# Redesigning a minibinder's interface with a DUF4318 protein

The target is a DUF4318 domain-containing protein from *Clostridium perfringens*, or possibly one domain of it: MSLSKVAKELNGVTSFKNRTLAIDLKSKPKTKEEFFQILERHCSTSNISLEYIEKDLPAIVKMNGVLNKAEISYYYDLTGVLVYAIKITEL

The starting design is an 89-residue minibinder with four helices: SLEAELERLGDAIAADIRAIQGLRERLEATGDPGERARIRAQLRVHYRRLVTNLEELVARFPELRDTVRNIPQQLFTGEGAEIMREILQ

The two are predicted to dock like this:
């Protein structure tokens, strides 16, 4: 069935050299503390261990033992709405 | 057939994504204003087509929504966000 084939093709072209994850936000964090609280909540609810290496903005963290950079970002969705996100990039 | 249309749409989306990735890489590597303008013009064509095709894909094949949901997060940011603003006017 072509659905599985097309899904595999699309997953292939959206794979990046470094793994990148985005946590969508309702609004831009106003403070570093708000940023940390959001990141900590996400990891807690997803059963991801979180260790700060550099607790700053951007943050350098270990997530389940893997080094990542976490930073504030934004993108436009398909309908044209601007969405703020925490962008997490594996180092 | 529906199957052929799905494959055509998937192929077109993949092709535009590959083109966008290559052009964004070139854009980052050059400082020449003329070349940057030409690359951004090419990017606008690919982004416009990509958005149109993604909207059609999700509308006709909603089971692929999760498969493509990270594309905006990956491509419609940075320089791509500026291009999206121009397209969405």
């Amino acid at each position: 069935m072509s659905l599985s084939k097309v899904a595999k093709e699309l997953n292939g072209v959206t794979s990046f050299k470094n793994r990148t994850l985005a946590i969508d936000l309702k609004s831009k964090p106003k403070t570093k503390e708000e940023f940390f609280q959001i990141l900590e909540r996400h990891c807690s609810t997803s059963n991801i261990s979180l260790e700060y290496i550099e607790k700053d903005l951007p943050a350098i963290v270990k997530m389940n033992g893997v080094l990542n950079k976490a930073e504030i970002s934004y993108y436009y969705d398909l309908t044209g709405v601007l969405v703020y996100a925490i962008k997490i990039t594996e180092l | 057939s529906l199957e052929a249309e799905l494959e055509r749409l998937g192929d077109a989306i993949a092709a535009d994504i590959r083109a966008i990735q290559g052009l964004r890489e070139r854009l980052e590597a050059t400082g020449d204003p003329g070349e940057r303008a030409r690359i951004r013009a090419q990017l606008r064509v690919h982004y416009r087509r990509l958005v149109t095709n993604l909207e059609e894909l999700v509308a006709r094949f909603p089971e692929l929504r999760d498969t493509v949901r990270n594309i905006p997060q990956q491509l419609f940011t940075g320089e791509g966000a500026e291009i999206m603003r121009e397209i969405l006017q």

The site has two main parts. The target's N-terminal helical stretch presents Leu3, Val6, Glu9, Leu10, Val13 and Thr14, mostly to binder helices 1 and 3. Nearby, a target strand running from Ser73 to Asp77, followed by Leu78 in a loop, meets binder helices 3 and 4 and the loop between them. Target Phe16, Thr20 and Asp24 also border helix 3.

All structures and binding changes here come from computation, with nothing measured in the lab. Each candidate is made from the best design so far, initially the starting design, and compared with it. Replacements are always in the binder and carry forward only when they improve the prediction.

## Helix 2 and the edges of the site

The first candidate, V58L, is predicted to leave binding about the same. Binder Val58, in helix 2, has no consistent contact with the target, and the longer leucine only grazes target Leu78. So light a touch probably buries little extra hydrophobic surface.

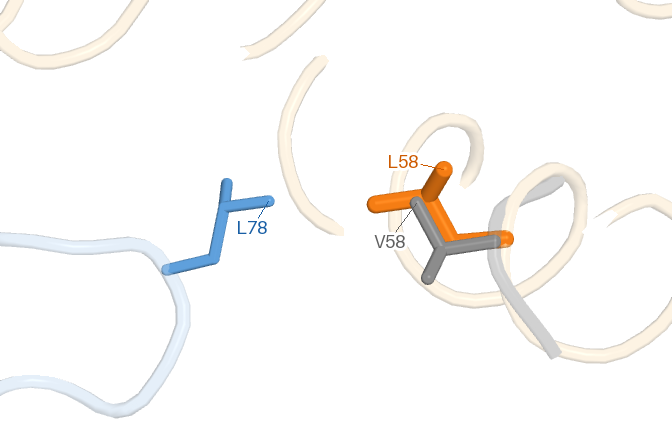
V58L beside target Leu78, with the old side chain in gray, the new one in orange and the target in blue. Dashes in these pictures mark polar contacts in a single prediction; the text counts only contacts that most of the models share.

L88E, at the end of helix 4, is predicted to impair binding greatly. Binder Leu88 rests against target Tyr76 and Gly80, whereas glutamate keeps only a faint contact with Gly80. Binder Arg85 also leaves Tyr76, and the contacts of binder Glu3 and Glu7 with target Ser2 disappear. A negative charge may be poorly suited to this largely nonpolar patch.

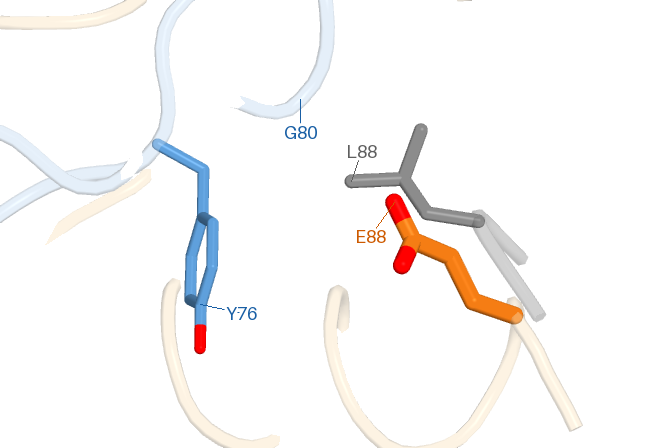
L88E with target Tyr76 and Gly80.

L57I, in helix 2, is predicted to impair binding. Binder Leu57 brushes target Leu10, while isoleucine brushes target Val6 instead. These marginal contacts do not explain the loss, though isoleucine branches closer to the backbone and may fit the helical bundle less well.

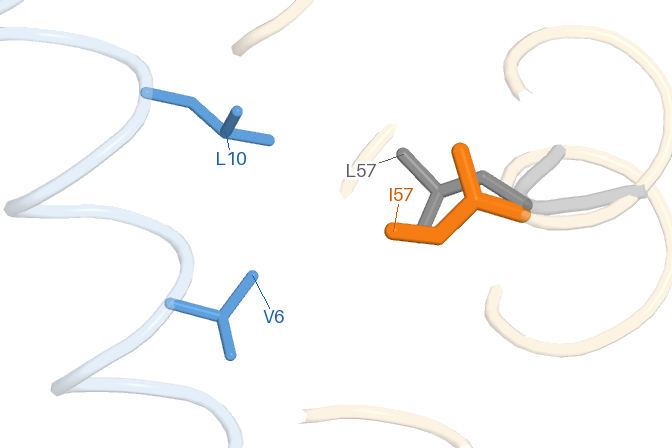
L57I near target Val6 and Leu10.

With E63K, predicted binding is essentially unchanged. Binder Glu63, in the loop after helix 2, lies against target Leu3, and lysine does the same. The contact probably relies on the carbon stem that both side chains share, whatever the charge at the tip.

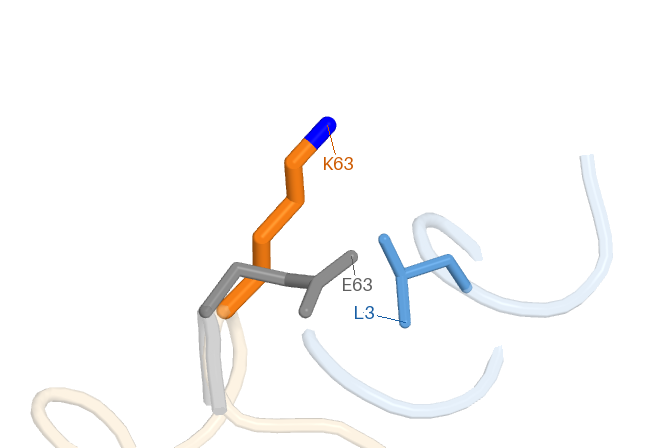
E63K next to target Leu3.

## Around the tyrosine strand and Phe16

Combining L54A with E63N is predicted to impair binding severely. Binder Leu54, in helix 2, normally meets target Leu78, and Glu63 meets target Leu3. With both shortened, the binder can no longer be placed reliably on the target. Lost nonpolar contact is a plausible cause, but the two effects cannot be separated.

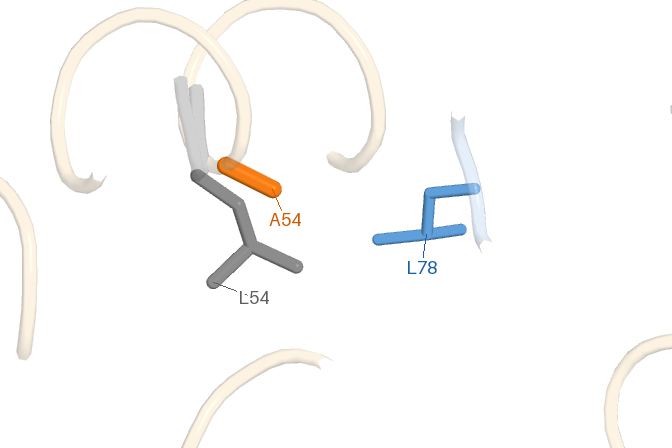
The L54A replacement and target Leu78.

A81E also brings a large predicted impairment. Binder Ala81, in helix 4, nestles against target Tyr74 and Tyr76. The glutamate version has no trustworthy bound arrangement, so its contacts are unknown. A longer, charged side chain may be hard to accommodate so close to the aromatic rings.

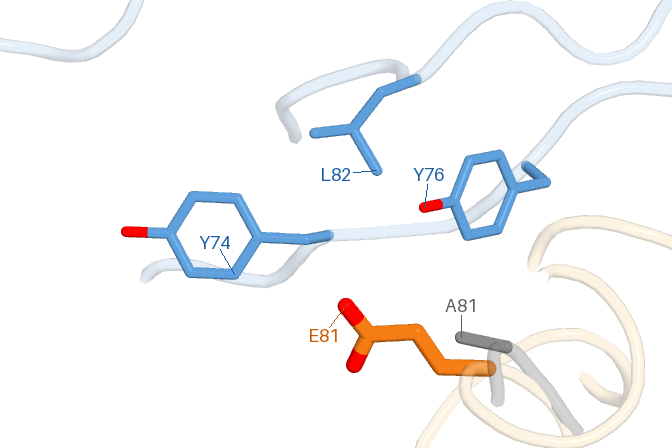
A81E with target Tyr74, Tyr76 and Leu82.

Q74G, in helix 3, is predicted to impair binding. Binder Gln74 lies against target Phe16 and hydrogen-bonds to the backbone of target Thr20. Glycine does neither and merely skims target Lys17, and the hydrogen bond from binder Glu7 to target Ser2 also goes. Glutamine seems useful for both its reach and its amide, and glycine may additionally loosen the helix.

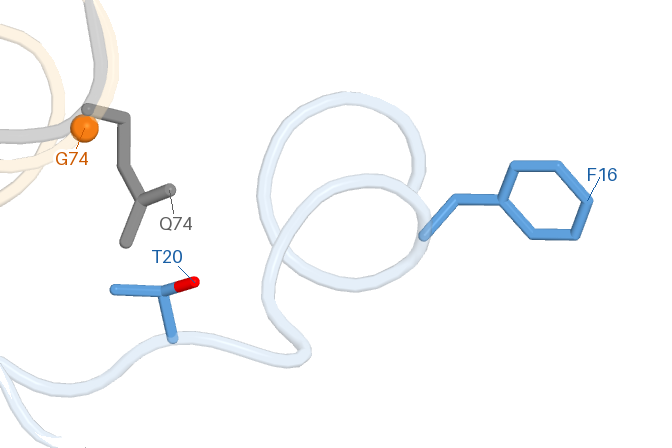
Q74G beside target Phe16 and Thr20.

## Close contacts along the helical face and the strand

The candidate with A14R and L54A is predicted to impair binding sharply. Binder Ala14, in helix 1, sits against target Glu9 and Val13, while Leu54 covers target Leu78. Arginine could in principle pair with Glu9, but no dependable complex emerges. Both candidates containing L54A fare badly, which casts suspicion on it without isolating it from its partners.

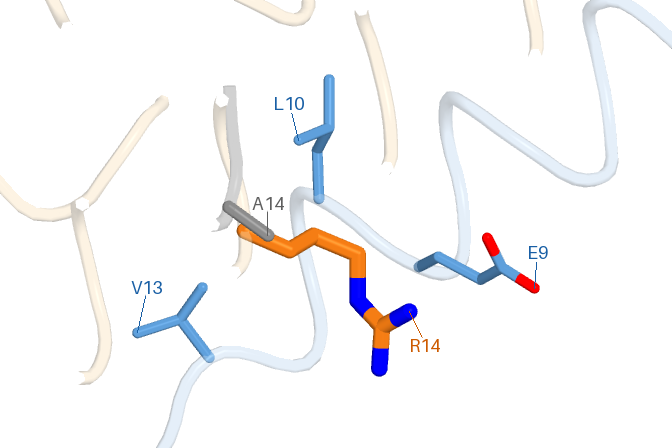
The A14R replacement with target Glu9, Leu10 and Val13.

I13W is predicted to impair binding to a large degree. Binder Ile13, in helix 1, makes a hydrophobic contact with target Leu10, and with tryptophan the binder's placement becomes uncertain. The large, rigid ring system probably exceeds the space between the helices.

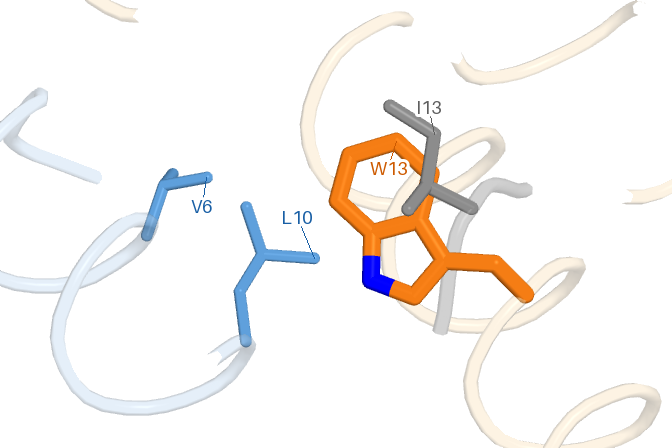
I13W near target Val6 and Leu10.

For A81Y, the change is predicted to impair binding, though less than glutamate there. Tyrosine keeps alanine's contacts with target Tyr74 and Tyr76 and adds target Leu82. However, binder Phe76 loses its backbone hydrogen bond with target Tyr76, and binder Thr77 loses its bonds to target Ser73 and the Tyr74 backbone. Both replacements suggest that position 81 needs to be small so that the binder can sit close to the strand.

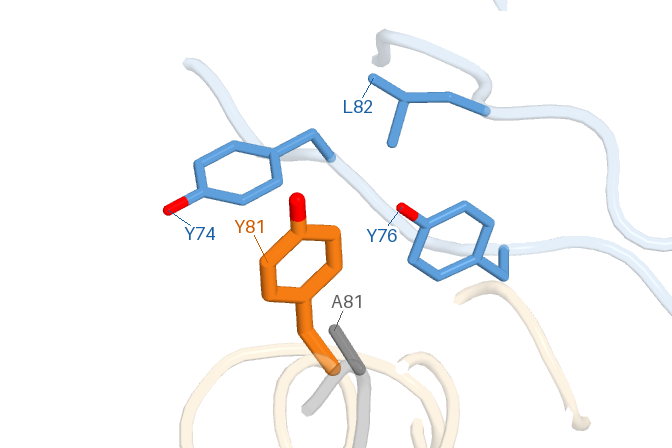
A81Y among target Tyr74, Tyr76 and Leu82.

Together, E3L and I71Q are predicted to impair binding heavily. Binder Glu3, at the start of helix 1, touches target Ser2, and binder Ile71, in helix 3, leans on target Thr14. The resulting complex is too uncertain to interpret. Making Ile71 polar may remove a useful nonpolar contact, but E3L could also be responsible.

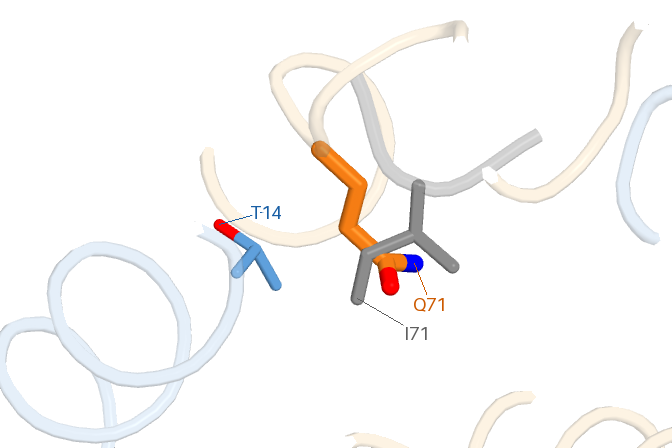
The I71Q replacement beside target Thr14.

Pairing D11G with P72Y is predicted to make little difference to binding. Glycine in helix 1 removes the negative charge that binder Asp11 holds near target Glu9. In helix 3, tyrosine keeps proline's contacts with target Tyr75, Asp77 and Leu78 and adds Tyr76.

Elsewhere, binder Glu25 gains a salt bridge with target Lys17, binder Gln21 bonds to the target Thr14 backbone, and binder Val68 reaches target Leu78. Meanwhile, binder Glu3 and Glu7 release target Ser2, and binder Ala14 leaves target Glu9. The gains and losses may cancel, and neither replacement is kept.

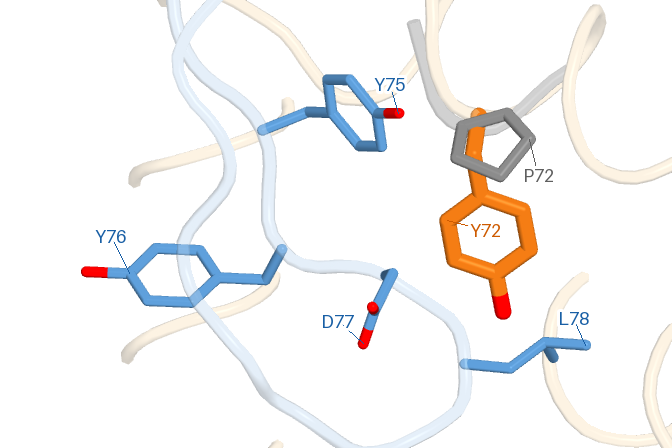
The P72Y replacement with target Tyr75, Tyr76, Asp77 and Leu78.

## Helix 1 beside Val13

R18S is predicted to be roughly neutral for binding. Binder Arg18 lies across target Val13, which the short serine hardly reaches. That contact appears dispensable, perhaps because binder Ala14 and Ile17 also cover Val13.

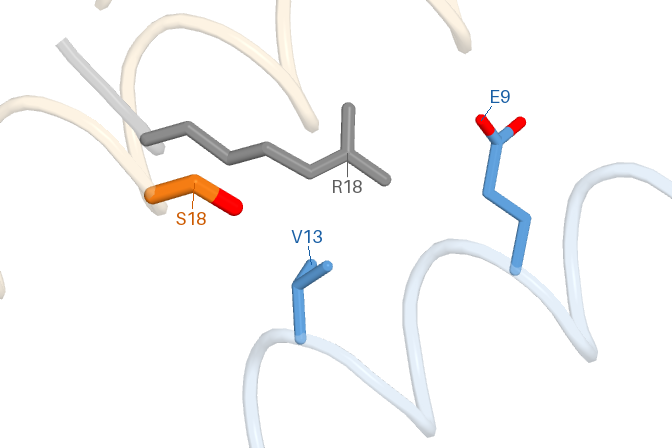
R18S near target Glu9 and Val13.

Q21N is predicted to improve binding. Binder Gln21 hydrogen-bonds to the backbone of target Val13, and asparagine preserves that bond with a side chain one carbon shorter. Binder Arg69 also gains a salt bridge with target Asp24, and binder Gln74 now meets target Thr14. The shorter amide may let the surfaces settle closer together. This candidate becomes the best design so far.

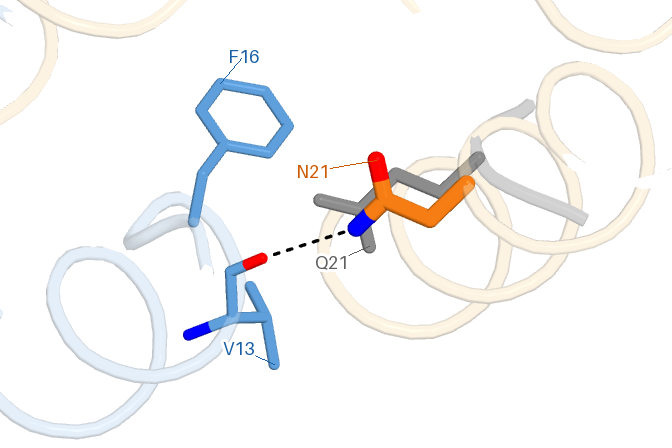
Q21N with target Val13 and Phe16.

## Near Leu78, Glu9 and Gly80

Added to Q21N, the helix 2 replacement E55T is predicted to improve binding and is carried forward. Binder Glu55 and its threonine replacement both make only glancing contact with target Leu78, and the salt bridge from binder Arg69 to target Asp24 disappears. The contacts do not account for the gain, although removing a charge beside a hydrophobic residue might help.

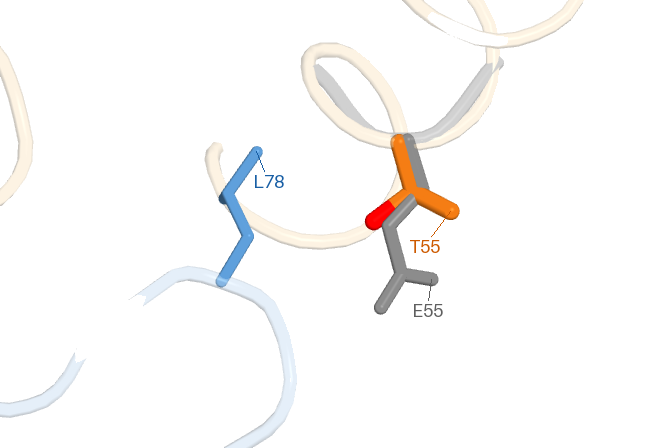
E55T beside target Leu78.

G10H with P72A is predicted to improve binding greatly. Binder Gly10, in helix 1, scarcely reaches target Val6, Glu9 and Leu10. Histidine fits against all of them, extends to target Met1 and hydrogen-bonds to Glu9. In helix 3, alanine keeps proline's contact with target Tyr75.

Binder Leu64, Thr67 and Val68 gain contacts with target Ala7, Leu10 and Leu78, respectively. Target Glu9 is no longer near the like charge of binder Asp11, but it loses its contact with binder Ala14 and its salt bridge with binder Arg18. Histidine plausibly fills a gap with a ring that offers both surface and a polar partner, although neither replacement is tested alone. Both enter the best design so far.

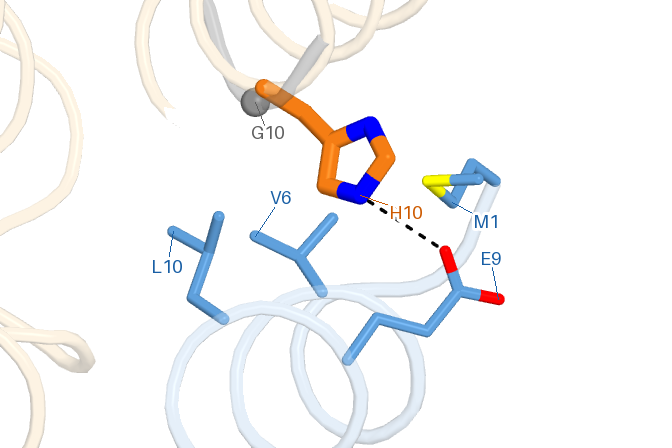
The G10H replacement with target Met1, Val6, Glu9 and Leu10.

L88N is predicted to leave binding much as it is, and is not kept. In this background, binder Leu88 only skirts target Gly80, as does asparagine. The contrast with L88E may reflect asparagine's lack of charge, or the smaller role that Leu88 now has at the interface.

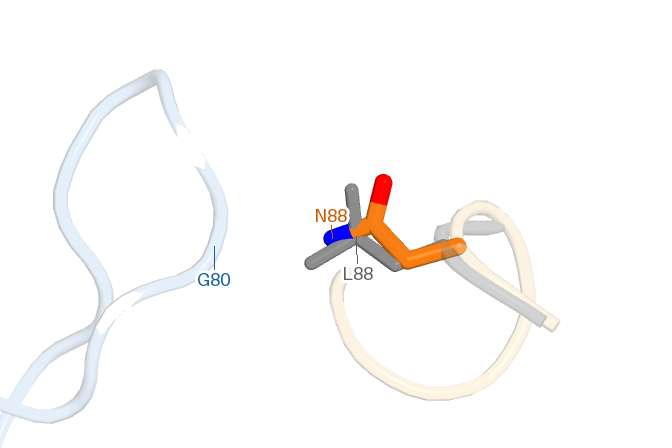
L88N next to target Gly80.

## What the target wants from a binder

The best design overall carries G10H, Q21N, E55T and P72A. It is predicted to bind far better than the starting design, and its interface is modelled with confidence.

Its sequence is: SLEAELERLHDAIAADIRAINGLRERLEATGDPGERARIRAQLRVHYRRLVTNLTELVARFPELRDTVRNIAQQLFTGEGAEIMREILQ

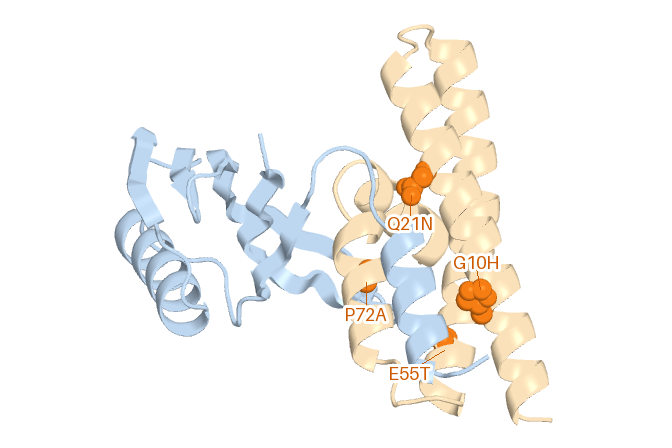
The whole final complex, with the target in pale blue, the binder in pale orange and the side chains that differ from the start as orange spheres.

Along the target's helical face, the predictions favor close-fitting nonpolar side chains: binder Leu6, Ile13, Ile17, Leu64 and Ile71 cover target Leu3, Val6, Ala7, Leu10, Val13 and Thr14. They also favor histidine at binder position 10, facing target Glu9, at least when paired with Ala72. A short amide at binder position 21 suits the backbone of target Val13.

At the strand, they favor a small residue at binder position 81, with the hydrogen bonds from binder Phe76 and Thr77 intact. Binder Met84 and Arg85 cover target Tyr76, while binder Leu54 and Val68 meet target Leu78, with threonine preferred to glutamate at nearby position 55. Binder Gln73 and Gln74 supply amides for target Asp24 and the Thr20 backbone.

The predictions argue against tryptophan at binder position 13, isoleucine at 57, glycine at 74, glutamate or tyrosine at 81, and glutamate at 88. Shrinking Leu54 or making Ile71 polar looks risky, though the evidence comes only from paired replacements. Binder positions 18, 58 and 63 tolerate the single replacements tried.